The target is dynein light chain from Ochrophyta.

Target sequence: MGEEVPEWQMMWGAKVKTPVDVPDDMLKDAILTSQRLIGEATDFEAEGVDVAEKIKREFDERWTPYWHVIIGKNFGSFVTHETKRFLYFYFDDKAVMIYKAG

Starting nanobody, with both chains numbered sequentially: QVQLVESGGGLVQAGDSLRVSCAGSGFTFDEYLMGWFRQAPGKEREFVASILNNGFTSYADSVRGRFTISRDNAESMMYLQMNSLKPEDTAVYYCAADSLKVTIGSGSVSDQYWGQGTQVTVSS

In silico complex, binder last:
């Protein structure tokens, strides 16, 4: 019976900025890992750097180093990254940027 | 054989509450992200709510504060409690499951499943 969900435009409550510049498996991992680690924090103002570090470390382990993670409510950014190794998405009131460079 | 079966839809009046359920079979329930999506006539399907196997939840802004998602991993059930229903909540509600295991290096996602949907109609 008809399958109607686009793969990766809206990803389980995350609003992913298009065009998506990572493979689909990497996008899924990023969304799931970020939701879990942000959700485990009880005070993001105090724990935000720890959350970003945990996401980066899991990504370095699973997808080979070196990844960089920025989380915030509102920021400008400009980075140089490896091809197909950049993503940017919103989860609740936070923007998450993850990219590989190095 | 993975199956997701929704139940509990119906016709209600604005302001009422309704609980829809999803029964999962054919897979290890606690290894899956579970969630609800909905599709109103003439509209694209939209995310409603999701729940990780450890209980962390996410909600679409349009339902936050009114809907509560829950899961019972022992019974392989997921629920959506819908309070303060509005006519714009009228839609077919779909149960969805996606594997929490990522197949590293494939470049693709393979283990997403959908139910056939249950109709919720909210009249004014």
């Amino acid at each position: 019976m008809g399958e109607e969900v686009p793969e990766w435009q809206m990803m389980w409550g995350a609003k992913v900025k298009t065009p998506v510049d990572v493979p689909d498996d990497m996008l899924k991992d990023a969304i799931l890992t970020s939701q879990r680690l942000i959700g485990e924090a009880t005070d993001f103002e105090a724990e935000g750097v720890d959350v970003a570090e945990k996401i980066k470390r899991e990504f370095d382990e699973r997808w080979t180093p070196y990844w960089h993670v920025i989380i915030g409510k509102n920021f400008g950014s400009f980075v140089t990254h490896e091809t197909k190794r950049f993503l940017y998405f919103y989860f609740d009131d936070k923007a998450v940027m993850i990219y590989k460079a190095g | 054989q993975v199956q997701l079966v929704e139940s509990g839809g119906g016709l209600v009046q604005a302001g009422d509450s309704l609980r829809v359920s999803c029964a999962g079979s054919g897979f290890t329930f606690d290894e899956y992200l579970m969630g609800w999506f909905r599709q109103a006539p003439g509209k694209e399907r939209e995310f409603v709510a999701s729940i990780l196997n450890n209980g962390f939840t996410s909600y679409a802004d349009s339902v936050r504060g009114r809907f509560t998602i829950s899961r019972d991993n022992a019974e392989s059930m997921m629920y959506l409690q819908m309070n303060s229903l509005k006519p714009e909540d009228t839609a077919v509600y779909y149960c969805a499951a996606d594997s929490l295991k990522v197949t590293i290096g494939s470049g693709s996602v393979s283990d997403q499943y959908w139910g056939q949907g249950t109709q919720v109609t909210v009249s004014s």

All structures and binding effects here are computed predictions, not measurements.

The first variant carries F56H in CDR2, where the phenylalanine rests against target G39. It is predicted to bind worse than the starting design, which remains the current lead. The model gives no reliable placement for this variant, but a smaller, more polar ring may cover that stretch of helix less well.

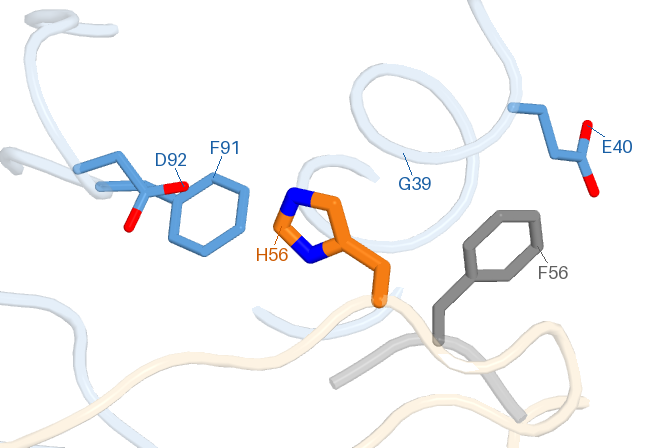
F56H near target G39, E40, F91 and D92, with the old side chain gray, the new one orange and target residues blue. The close-ups each come from a single predicted structure, whose polar contacts are dashed; some don't hold up in repeat predictions, and the text doesn't count them.

L100R swaps a CDR3 leucine that lies against target L32. This variant is predicted to bind far worse, and its position on the target is uncertain. Arginine probably spoils a hydrophobic pairing while bringing positive charge near target K28.

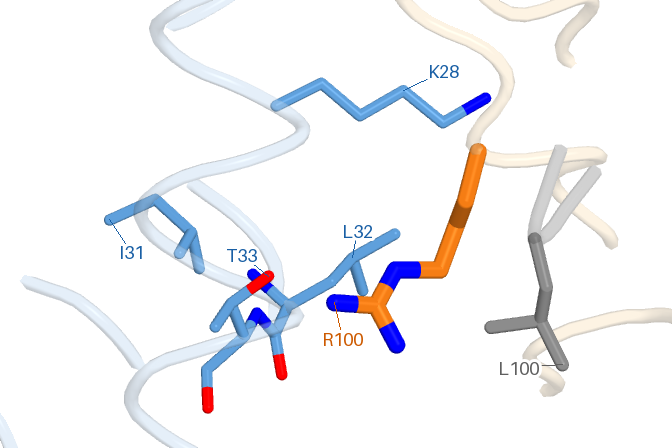
L100R, laid onto the earlier design's pose, with target K28, I31, L32 and T33.

L33Y, D98W and T103F come together. In CDR1, L33 contacts target W12. In CDR3, D98 lies against and hydrogen-bonds to W12 and forms a salt bridge with target K28, while T103 grazes target D25. The combination is predicted to bind far worse, with no dependable arrangement. Losing the aspartate's polar bonds could contribute, but the three effects cannot be separated.

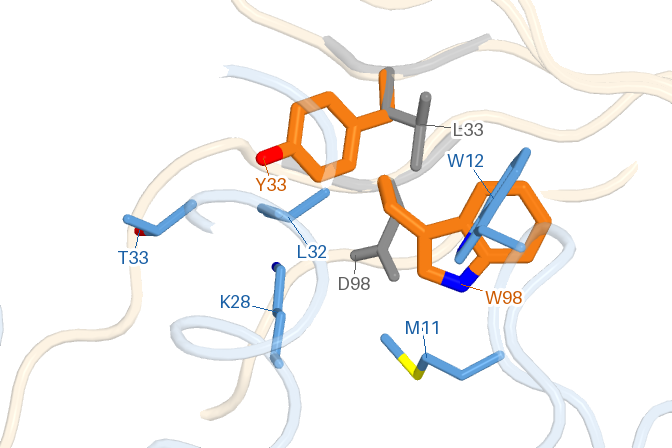
D98W and L33Y, laid onto the earlier design's pose, with target M11, W12, K28, L32 and T33.

S99R changes a CDR3 serine whose backbone hydrogen-bonds to target K28. The variant is predicted to bind worse and has no clear docking position. A backbone bond could in principle survive the swap, so the trouble may be a long, positive side chain beside the lysine.

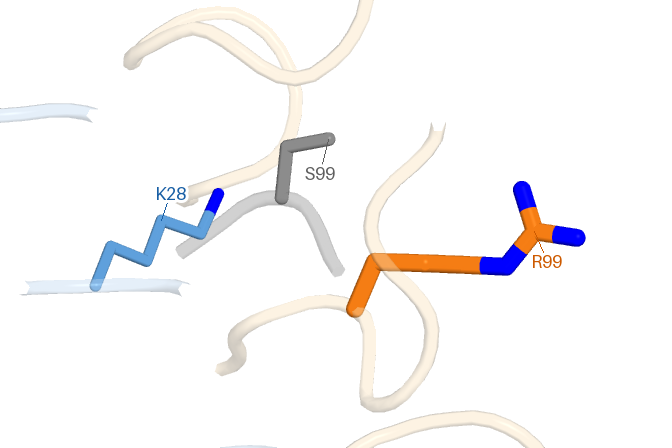
S99R beside target K28.

D98W alone replaces the aspartate that engages both target W12 and K28. On its own, it is predicted to bind worse. The new contacts are uncertain, but tryptophan cannot form the salt bridge or accept a hydrogen bond as aspartate does, which likely explains the loss.

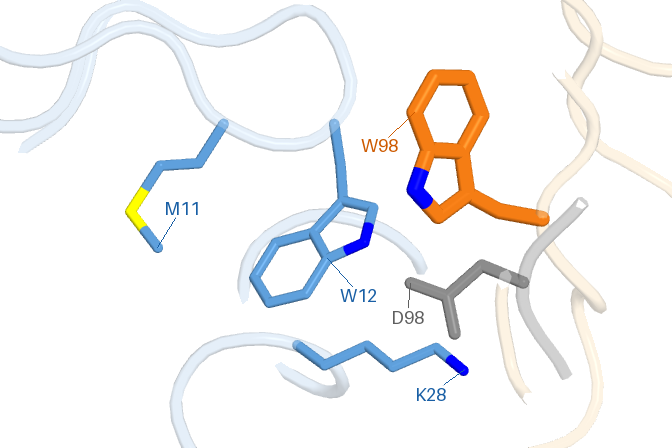
D98W with target M11, W12 and K28.

G107D alters a CDR3 glycine whose backbone hydrogen-bonds to target D24 and D25. Predicted binding is about the same, and the current lead stays. D107 makes no lasting contact, and binder V109 loses its contact with target K28. The glycine's bonds appear dispensable.

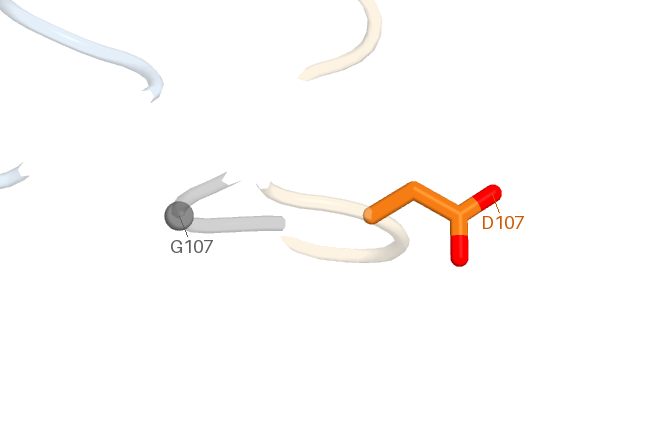
G107D, with the old binder laid onto the new pose and no target residue close enough to draw.

I104L swaps the CDR3 isoleucine nestled against target R62 and W63. The variant is predicted to bind about as well and is not kept. Leucine retains both contacts, and binder S110 gains a hydrogen bond to target K28. This patch seems to accept either branching of a nonpolar side chain.

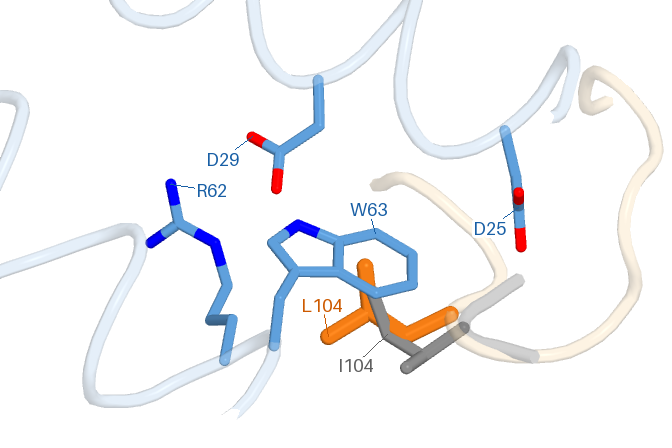
I104L with target D25, D29, R62 and W63.

The next variant combines L33V, L100F and S108N. The two leucines contact target W12 and L32, respectively, and S108 in CDR3 brushes target D24 and D25. It is predicted to bind worse, and the model cannot place it reliably. Reshaping two hydrophobic contacts may disturb the fit, though no single swap can be blamed.

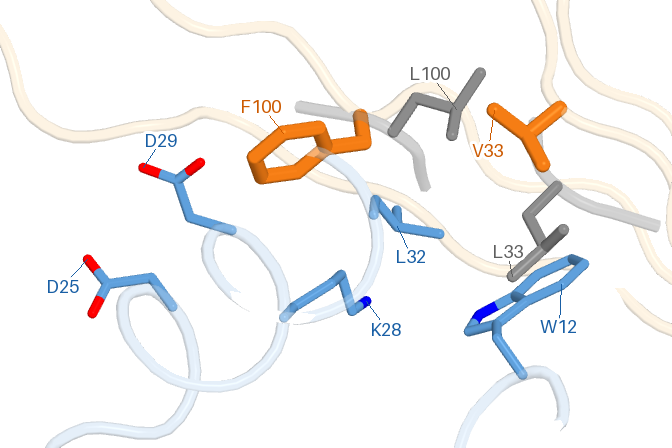
L33V and L100F with target W12, D25, K28, D29 and L32.

L33F puts an aromatic ring in place of the leucine touching target W12. The result is predicted to bind worse. With the complex poorly defined, no contacts explain the loss, but a phenyl ring alone is apparently no advantage beside this tryptophan.

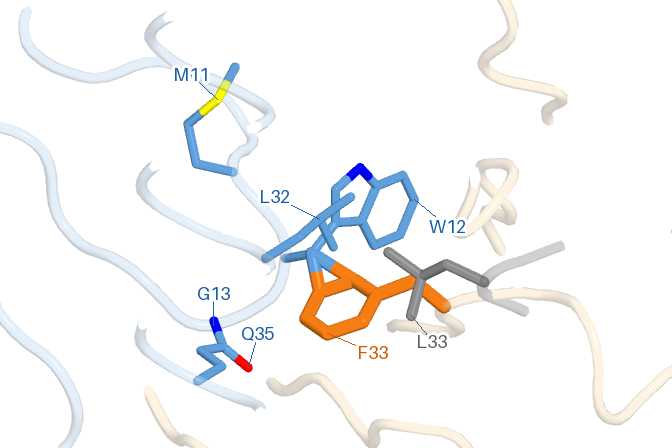
L33F with target M11, W12, G13, L32 and Q35.

G35Y, D98F and S99T are made together. G35 in CDR1 only skims target W12, D98 bonds to target W12 and K28, and the S99 backbone also bonds to K28. This variant is predicted to bind far worse and finds no trustworthy position. It again removes the salt bridge, and two added rings may crowd W12, though the causes are entangled.

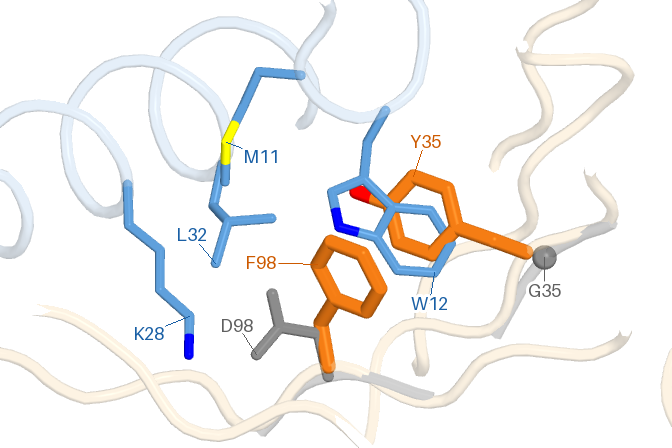
D98F and G35Y, laid onto the earlier design's pose, with target M11, W12, K28 and L32.

N54L changes a CDR2 asparagine in light contact with target R36 and E40. The variant is predicted to bind worse. Its placement is unclear, but leucine offers no hydrogen bonds and is probably a poor neighbor for two charged residues.

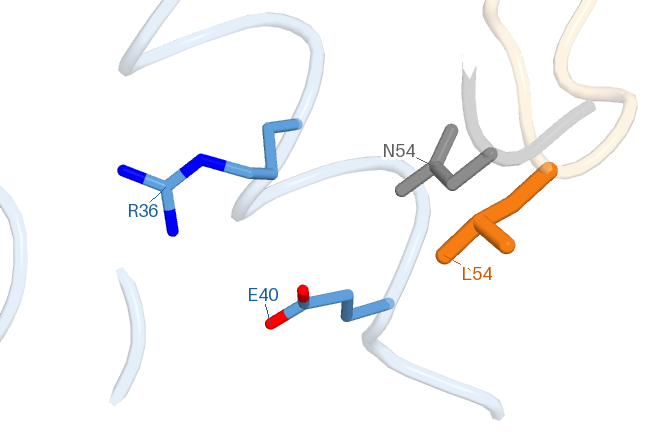
N54L with target R36 and E40.

S108H replaces the serine at the fringe of target D24 and D25. Predicted binding is essentially unchanged, so the starting design is still the current lead. Histidine only grazes D25, suggesting that this side chain contributes little.

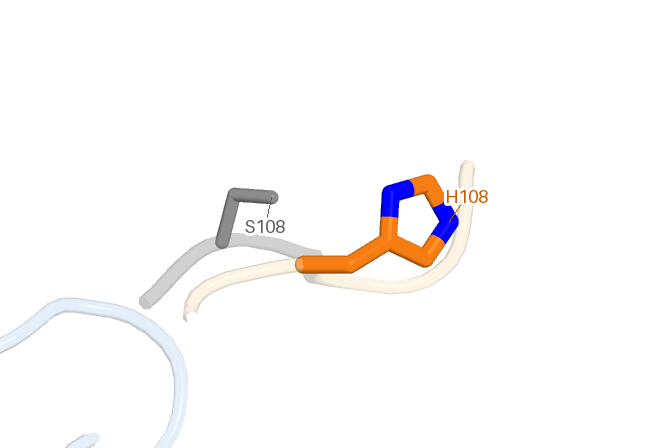
S108H, with the old binder laid onto the new pose and no target residue close enough to draw.

D30G, S58N and G107P span all three CDRs. D30 has no persistent target contact, S58 touches target F91, and the G107 backbone bonds to target D24 and D25. The variant is predicted to bind about as well and is set aside. N58 keeps the F91 contact, while G30 and P107 make no regular contact. Binder D98 now also presses against target K28, while V102 and V109 lose touch with it. These changes may be minor or may offset one another.

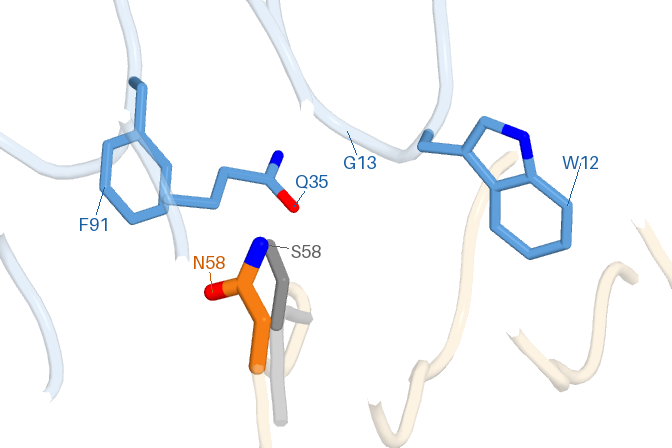
S58N with target W12, G13, Q35 and F91.

V109G removes a CDR3 side chain that rests on target D24 and K28. This variant is predicted to bind better and becomes the current lead. The G109 backbone now hydrogen-bonds to K28. Without the valine's bulk, the loop can probably approach the lysine more closely, trading a nonpolar contact for a polar bond better suited to this charged surface.

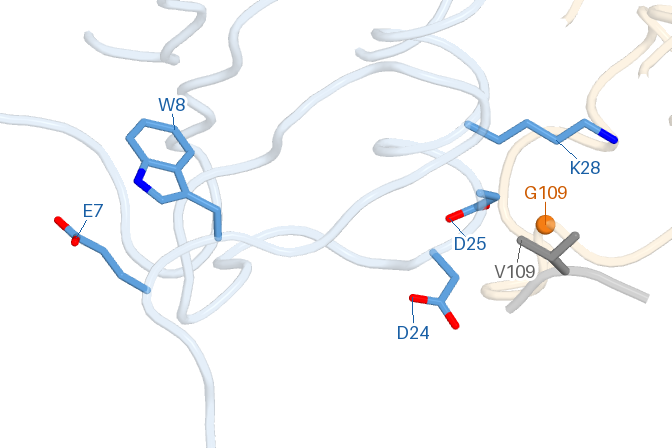
V109G with target E7, W8, D24, D25 and K28.

L33W, I104P and S108D are added to the V109G design. L33 contacts target W12, I104 sits against target R62 and W63, and S108 lightly touches target D24 and D25. The combination is predicted to bind far better, and all three swaps pass into the current lead.

W33 lies against target W12 and L32 and hydrogen-bonds to the W12 backbone, while P104 and D108 keep their predecessors' contacts. Elsewhere, binder F47 gains target M10, F56 gains target I38, and S58 bonds to the backbone of target G13. Binder F37, F47 and S50 lose contact with W12. Tryptophan has a ring NH to donate, which could explain why it is accommodated where phenylalanine was not. No variant isolates it, however, so the gain belongs to the three swaps together.

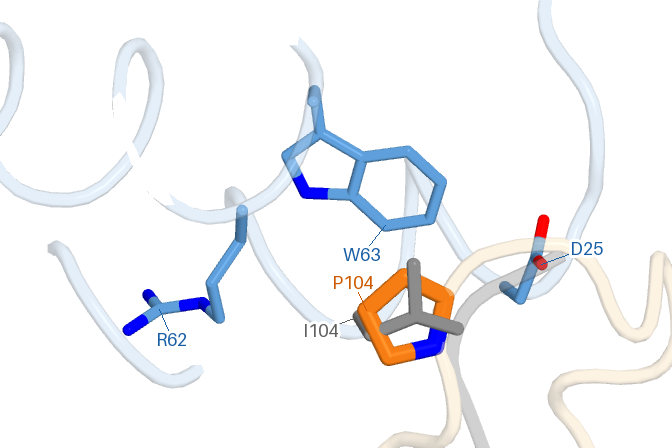
I104P with target D25, R62 and W63.

N54D, F56Y and G109D are made on that design. There, N54 hydrogen-bonds to the backbone of target R36, F56 contacts target Q35, I38 and F91, and the G109 backbone bonds to target K28. The variant is predicted to bind far worse, leaving the current lead in place. D54 loses its bond and brings negative charge near target E40, and D109 only brushes K28. Y56 keeps Q35 and F91, trades I38 for G39 and hydrogen-bonds to target D92. Repulsion and the lost bonds plausibly outweigh that new bond, though each swap's share is unknown.

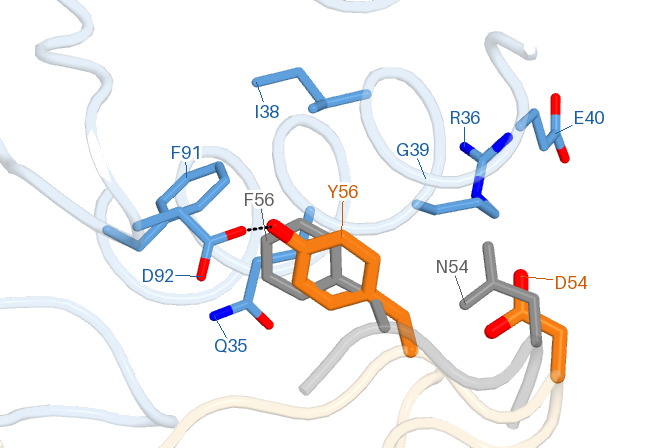
F56Y and N54D with target Q35, R36, I38, G39, E40, F91 and D92.

The best design overall carries L33W, I104P, S108D and V109G. It is predicted to bind far better than the start, with a confidently modeled interface.

Final sequence: QVQLVESGGGLVQAGDSLRVSCAGSGFTFDEYWMGWFRQAPGKEREFVASILNNGFTSYADSVRGRFTISRDNAESMMYLQMNSLKPEDTAVYYCAADSLKVTPGSGDGSDQYWGQGTQVTVSS

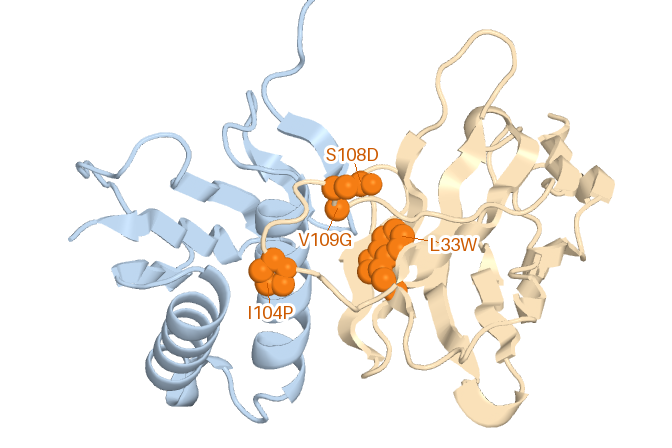
The whole final complex, with the target pale blue, the binder pale orange and side chains that differ from the start as orange spheres.

The predictions favor a binder built around target W12, K28 and L32. They favor aspartate at binder position 98 to link W12 and K28, leucine at 100 against L32, and serine at 99 and glycine at 109, whose backbones bond to K28. Tryptophan at 33, seen only alongside P104 and D108, spans W12 and L32 and adds a hydrogen bond. In CDR2, neutral, polar N54 suits the backbone of target R36, and F56 covers target Q35, I38 and F91. Position 104 accepts several nonpolar side chains against target R62 and W63, and positions 107 and 108 appear tolerant.

The predictions disfavor arginine at binder positions 99 or 100, aromatic replacements for D98, phenylalanine at 33, leucine at 54 and histidine at 56. With less certainty, they also argue against negative charge near target E40 and against restoring a side chain at binder position 109.